# Editing a nanobody against a HicB family antitoxin

The target is a type II toxin-antitoxin system HicB family antitoxin from Actinomycetes, possibly a single domain of it.

Target sequence: MATVRRDSRTTAFVDQERLRYFLAAVTPAKAEIVAEGGGWSVFIPGLPVAADGATVDEALDETVAALREYAEDWQDHLLDAPNHAANWGLVQLICLSDDAQLRDWLVGAGR

Starting nanobody, numbered sequentially along the chain: EVQLVESGGGLVQAGGSLRLSCVASGINVSTSTLAWYRQPPGNERDWVATIVRSRTNYADSVKGRFTVSRDNAKNTLYLQMNSLEPEDTATYYCWDYKPRIWGQGTLVTVSS

This is the structural model for those sequences.
């Protein structure tokens, strides 16, 4: 007896904001935001995402830029790399979010 | 203009130690967010460690064996590598997060 399998790739229409909200809820940033040395440092443990600035807003803005570069690099070079494949959800969250949403996500607000 | 120049690579036996240097110009290492990456032969560059102000962050594969530090007087970032394994063989690169500049790299070969 043969099992008939349909191609699992189908088109679905979903509200992008609902999808982003769900991804933000299940993918907490776990960013460390630290005031030291007359400025601010932001980094995400275990990821190559870090930045600093004279103010917390400046450091967060630079961290958003680092997140966008990580997502681009992931799509270009890291999709098939074993140690980065699990970050697909994070990359989608970055791509679906504007800068303000990513800043809120970094500080644990506005999921 | 920002420039990063790595040195200190070479051949070392497994279990050995090596210290890499990244000499910077055009930035102050003391206040910069800097990282080490490595590219094993035939593979993509892989993150090793980051230093942001007084905080350090390491990839799991090197945690406990590698240490990042700075020498502000020499404007130099260091990577102290202990308990080296053949899997640590790679070209090691220094990276500046802003303005996103790579160094030229230094080759580390760990023989069994």
């Amino acid at each position: 007896m043969a099992t008939v399998r349909r191609d699992s790739r189908t088109t679905a229409f979903v509200d992008q904001e609902r999808l982003r909200y769900f991804l933000a809820a299940v993918t907490p940033a776990k960013a460390e935001i630290v005031a030291e040395g007359g400025g601010w440092s932001v980094f995400i443990p275990g990821l190559p995402v870090a930045a600093d600035g004279a103010t917390v807003d400046e450091a967060l803005d630079e961290t958003v830029a680092a997140l966008r570069e990580y997502a681009e690099d992931w799509q270009d070079h890291l999709l098939d790399a074993p140690n980065h494949a699990a970050n697909w959800g994070l990359v989608q969250l970055i791509c679906l979010s504007d800068d303000a949403q990513l800043r809120d996500w970094l500080v644990g607000a506005g999921r | 203009e920002v420039q990063l120049v790595e040195s200190g690579g070479g051949l070392v036996q497994a279990g050995g130690s090596l210290r890499l240097s990244c000499v910077a110009s055009g930035i102050n290492v003391s206040t910069s967010t800097l990282a080490w990456y490595r590219q094993p032969p035939g593979n993509e560059r892989d993150w090793v460690a980051t230093i942001v102000r007084s905080r350090t962050n390491y990839a799991d594969s090197v945690k406990g064996r590698f240490t990042v530090s700075r020498d502000n007087a020499k404007n130099t970032l260091y990577l102290q590598m202990n308990s080296l394994e053949p899997e640590d063989t790679a070209t090691y690169y220094c990276w500046d997060y802003k303005p996103r500049i790579w160094g030229q790299g230094t080759l580390v070969t760990v023989s069994s």

All structures and binding effects here are computed predictions, not experimental findings.

## Round 1: T31K

T31K in CDR1 scores about level with the parent sequence and is dropped. Threonine only grazes the target's D52, and so does lysine, which forms no salt bridge despite its complementary charge.

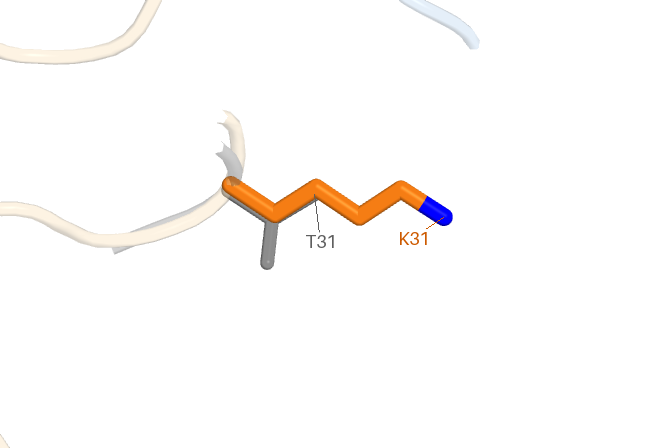
T31K, with no target residue near enough to draw; close-ups show old side chains in gray, new ones in orange and target residues in blue. Only one of the repeated predictions is pictured each time, with dashes for its possible hydrogen bonds; the description keeps to bonds found in a majority of the models.

## Round 2: R53T

R53T in CDR2 scores below the parent sequence and is discarded. Arginine lies against the target's strand residues E36, G39 and S41, hydrogen-bonds to S41 and forms a salt bridge with D52. Threonine yields no reliable binding pose, probably because it has neither the reach nor the charge for those jobs.

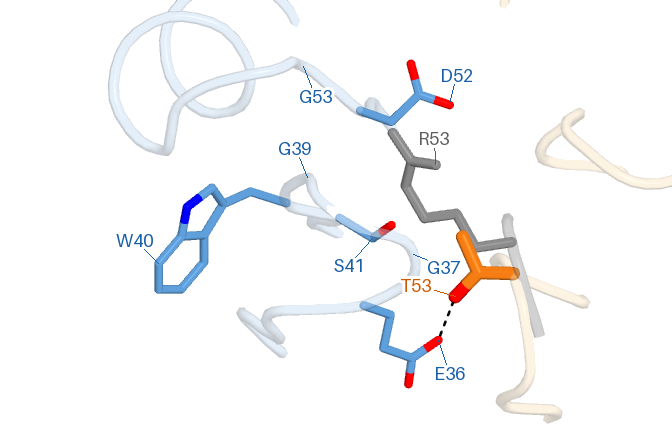
R53T near target E36, G39, S41 and D52.

## Round 3: S54Y, N57I, R100H

Together, S54Y and N57I in CDR2 and R100H in CDR3 score roughly even with the parent sequence, which stays. Y54 rests against the target's E36 and G37, where serine hydrogen-bonded to E36. I57 trades asparagine's hydrogen bonds to the target backbone at I44 and G46 for packing on F43. H100 replaces a salt bridge to the target's helical E69 with a hydrogen bond. New packing may offset the lost polar contacts.

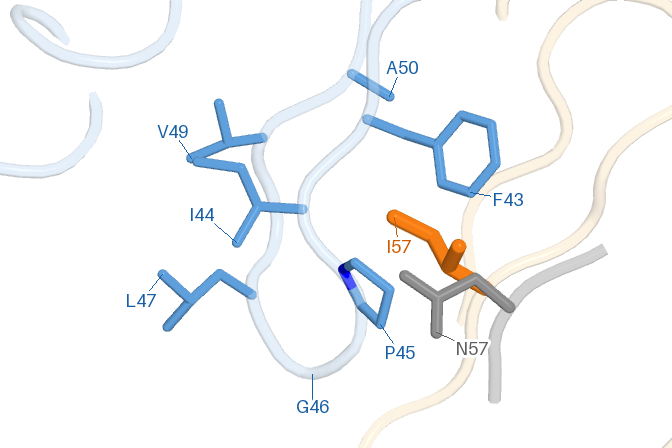
N57I beside target F43, I44, P45 and G46.

## Round 4: T31I, T50E, S54R

The combination of T31I, T50E and S54R scores far below the parent sequence and is rejected. No dependable pose emerges. The binder's T50, in CDR2, had only brushed the target's A50, so glutamate might put a charge in nonpolar surroundings. S54R also removes the hydroxyl available to target E36, and no single edit can be blamed.

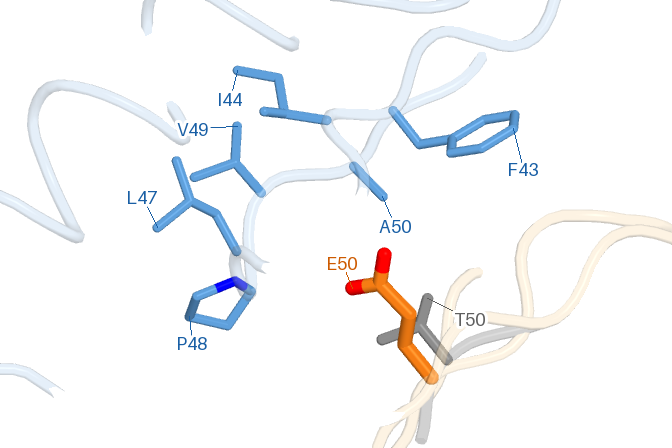
T50E near target F43, L47, P48 and A50.

## Round 5: Y97M

With Y97M in CDR3, the design scores about the same, so tyrosine stays. Tyrosine covers the target's P48 and A50 and hydrogen-bonds to the P48 backbone, whereas methionine packs against A51. Neither the ring nor that bond appears essential.

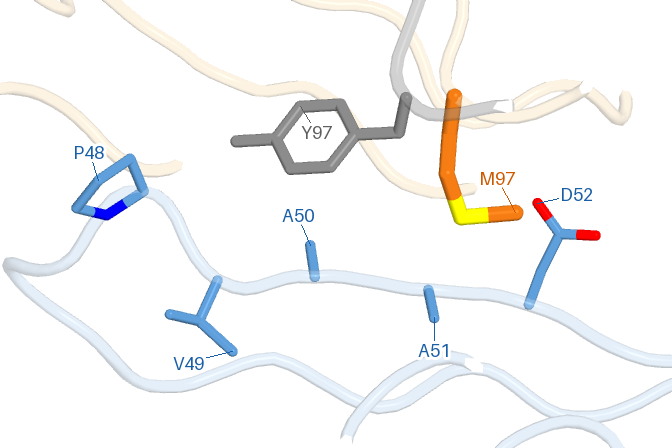
Y97M beside target P48, A50 and A51.

## Round 6: V52I, Y97Q

V52I in CDR2, paired with Y97Q, scores above the parent sequence, and both are carried forward. Valine contacts the target's S41 and F43. Isoleucine, one carbon larger, keeps these and reaches A50, A51 and D52, bridging two strands. Glutamine gives up tyrosine's packing and hydrogen-bonds to the target backbone at A50 instead of P48. Either change could account for the gain.

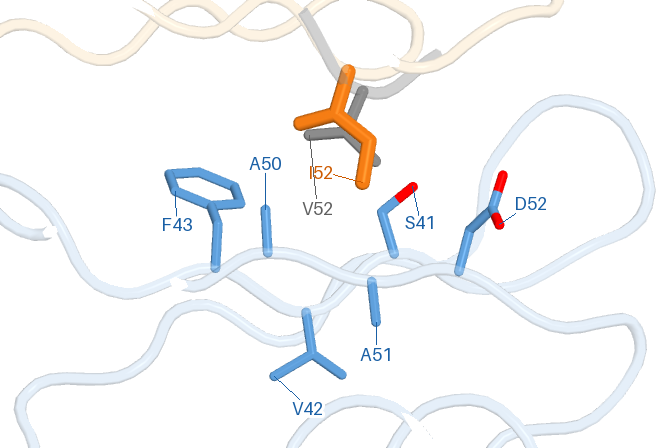
V52I among target S41, F43, A50, A51 and D52.

## Round 7: T33V, S54T

The pair T33V and S54T scores on a par with the parent sequence and is not kept. In CDR1, V33 packs against the target's A50, where threonine only skimmed D52. T54 retains a hydroxyl and the hydrogen bond to target E36, while the binder's R53 loses touch with G39.

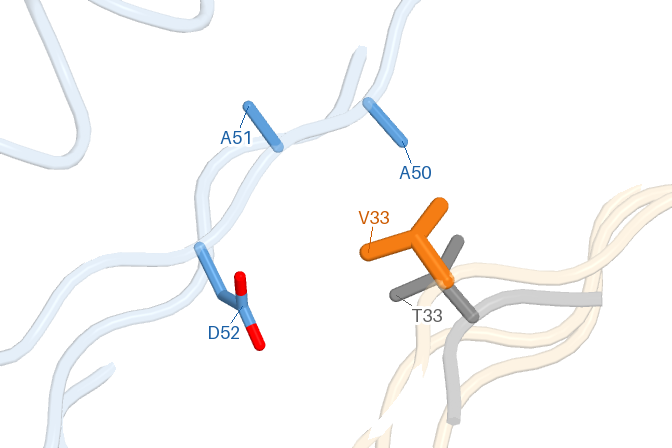
T33V next to target A50, A51 and D52.

## Round 8: N57K

On its own, N57K scores below the parent sequence and is set aside. Asparagine's amide hydrogen-bonds to the target backbone at I44, G46 and L47, where a strand runs into a loop. Lysine instead contacts F43 and pairs with the target's E32, and the binder's R53 loses its bonds to S41 and the E36 backbone. The new salt bridge apparently does not repay those losses.

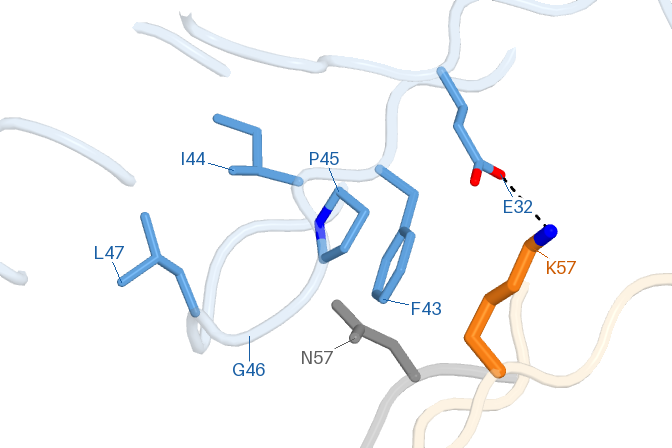
N57K with target E32, F43, I44, G46 and L47.

## Round 9: I52V, K98S

Restoring valine with I52V while adding K98S in CDR3 scores below the parent sequence, so neither is adopted. Valine no longer reaches the target's A51 and D52. Serine loses lysine's salt bridge to target E62 and finds no lasting partner. Both are plausible costs, and this round cannot separate them.

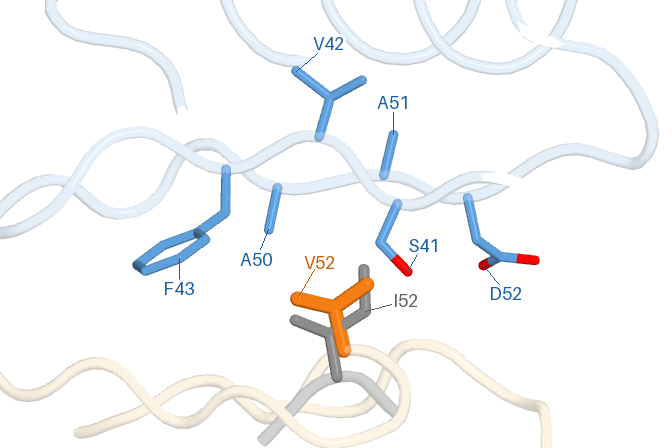
I52V beside target S41, F43, A50, A51 and D52.

## Round 10: N57F, A59Q, Q97I

Combining N57F, A59Q and Q97I scores far below the parent sequence, which is retained. F57 packs against the target's E32 and F43, and I97 against V49 and A50, both giving up hydrogen bonds to the target backbone. Binder position 59, in CDR2, makes no stable contact either way. The nanobody shifts, pulling its framework W47 off target L47 and P48, and its E44 off H77. Losing both backbone anchors at once may permit that movement.

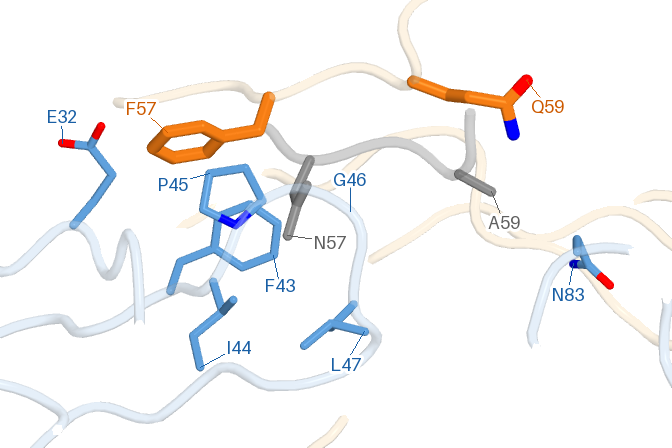
N57F and A59Q, with target E32, F43, I44, G46 and L47.

## Round 11: R100K

R100K scores above the parent sequence and is carried forward. Both side chains form a salt bridge with the target's E69, and elsewhere the binder's R53 gains packing against D52. Such similar contacts do not clearly explain the improvement.

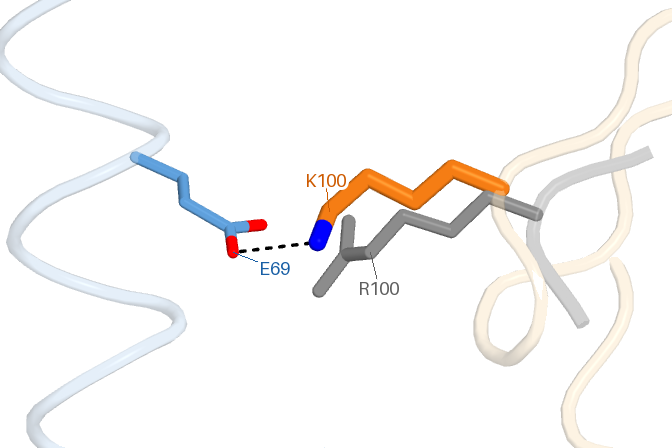
R100K with target E69.

## Round 12: T33A, I52R, R55K

The design with T33A, I52R and R55K scores far below the parent sequence, has no credible pose and is dropped. I52R puts a long, charged side chain where isoleucine fitted against the target's S41, A50 and A51, making it a reasonable suspect. However, R55K also alters a CDR2 residue resting on target V34 and F43, and T33A shortens one at the edge of D52.

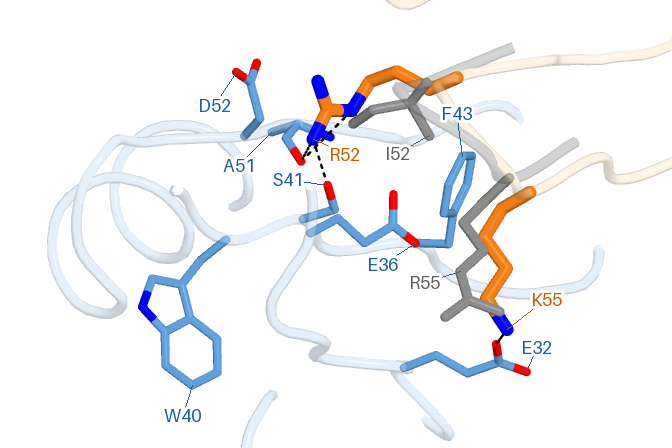
I52R and R55K near target S41, F43, A51 and D52.

## Round 13: T31S, T33I, P99K

T31S, T33I and P99K jointly score above the parent sequence, and all three are kept. I33 packs along the target's A50, A51 and D52, a stretch that threonine scarcely reached. Binder positions 31 and 99 make no steady contact before or after, though K98 gains a salt bridge to target D52. Isoleucine's packing is the most direct explanation, but removing the proline could also help by relaxing CDR3.

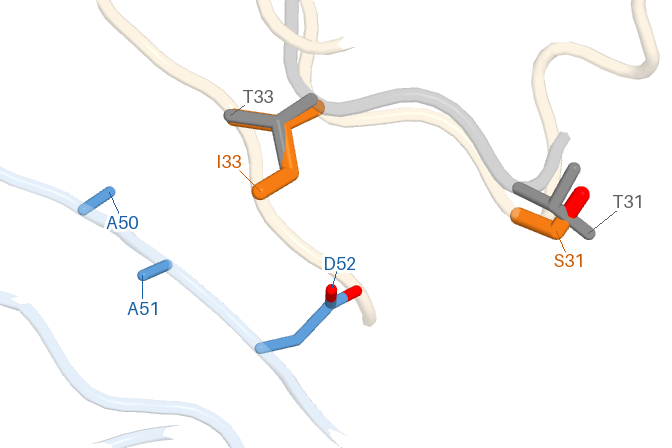
T33I and T31S, with target A50, A51 and D52.

## Round 14: Y58N

Y58N in CDR2 scores about level with the parent sequence and is left out. Both residues only graze the target's G46, so the ring seems to contribute little to the interface.

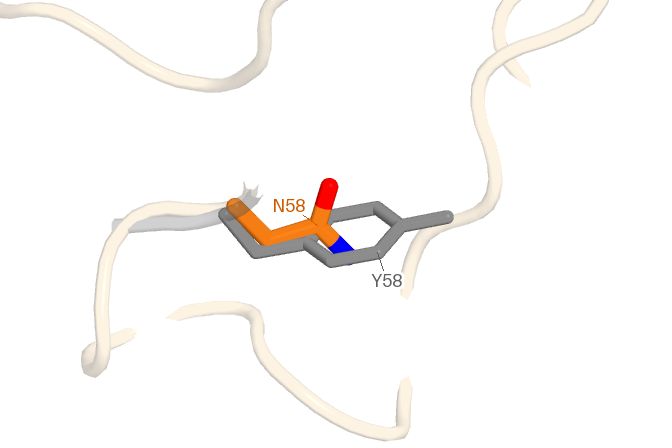
Y58N, with no target residue near enough to draw.

## Round 15: I33K, T50S

I33K with T50S scores far below the parent sequence and is discarded. Lysine forms a salt bridge with the target's D52 but gives up isoleucine's packing, while serine loses a faint touch on target A50. The binder's K98 loses its own bridge to D52, and its I52 and R53 lose contacts with S41. The added charge may simply displace an existing partner at the expense of packing.

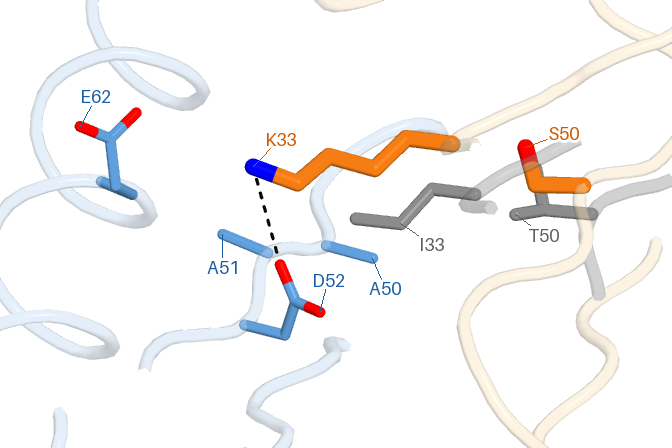
I33K and T50S near target A50, A51 and D52.

## Round 16: I52M, S54I, N57H

Taken together, I52M, S54I and N57H score below the parent sequence, which stands. Methionine touches the target's F43 and A50 but leaves S41 and A51. I54 packs against target E36 and can hydrogen-bond to it only through the backbone. Histidine contacts F43 and, of asparagine's bonds to the target backbone, keeps just the one to L47. The binder's R53 again loses its bond to S41, so several small losses may add up.

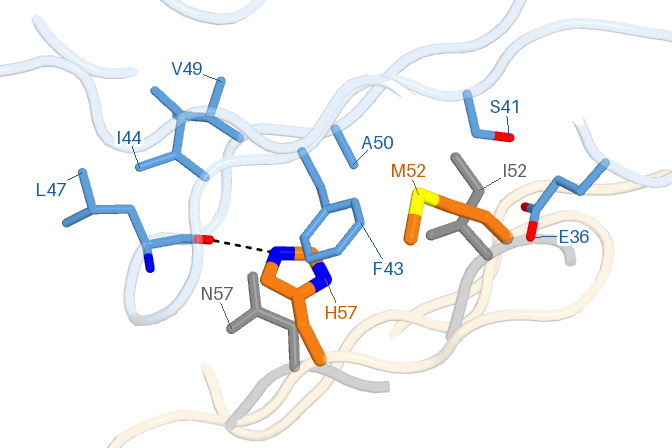
N57H and I52M among target S41, F43, I44, L47 and A50.

## Round 17: N57F

N57F alone scores about the same as the parent sequence, so asparagine stays. The ring exchanges hydrogen bonds to the target backbone for packing against F43, I44, P45 and A50, apparently an even trade. This suggests that N57F was not solely responsible for the drop in round 10, although the parent sequence has changed since then.

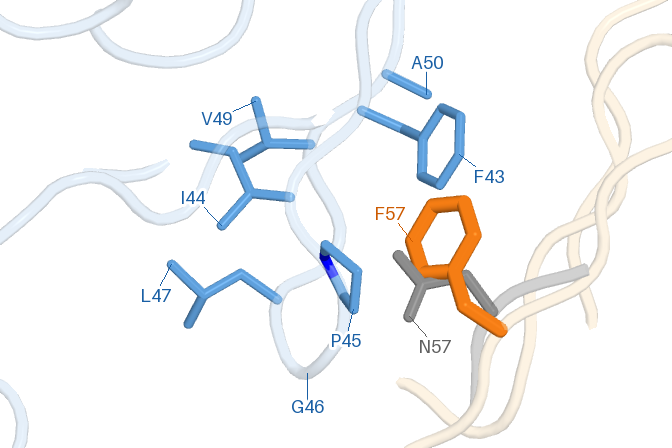
N57F against target F43, I44, P45 and A50.

## The final design and what the target wants

The best design comes from round 13 and carries T31S, T33I, V52I, Y97Q, P99K and R100K. It scores far above the starting nanobody, with a confidently predicted interface.

Final sequence: EVQLVESGGGLVQAGGSLRLSCVASGINVSSSILAWYRQPPGNERDWVATIIRSRTNYADSVKGRFTVSRDNAKNTLYLQMNSLEPEDTATYYCWDQKKKIWGQGTLVTVSS

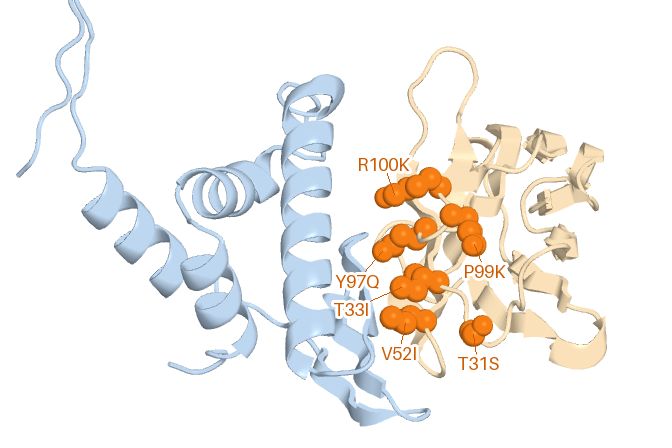
The final complex, with the target in pale blue, the binder in pale orange and side chains that differ from the start as orange spheres.

The predictions favor branched hydrophobic side chains at binder positions 33 and 52, with isoleucines covering the target strand from A50 to D52 and neighboring S41. Both arrived alongside other edits, so their individual value is inferred. The binder's framework W47 lies over the target's G46 to P48 loop, its E44 against H77 and its R55 against V34 and F43.

Around that packing, they favor positive side chains facing the target's acids: R53 and K98 at D52, and lysine rather than arginine at position 100 for E69. The binder's S54 offers a hydroxyl to E36, while N57 and Q97 offer amides to the target backbone. Position 57 also tolerates phenylalanine, and positions 31 and 58 seem to matter little.

The predictions argue against shortening R53 to threonine or putting lysine at 57. Less certainly, since these edits came in groups, they disfavor charges at binder positions 33, 50 and 52, and giving up both amides at once. A new salt bridge is not expected to improve binding when it costs established packing or hydrogen bonds.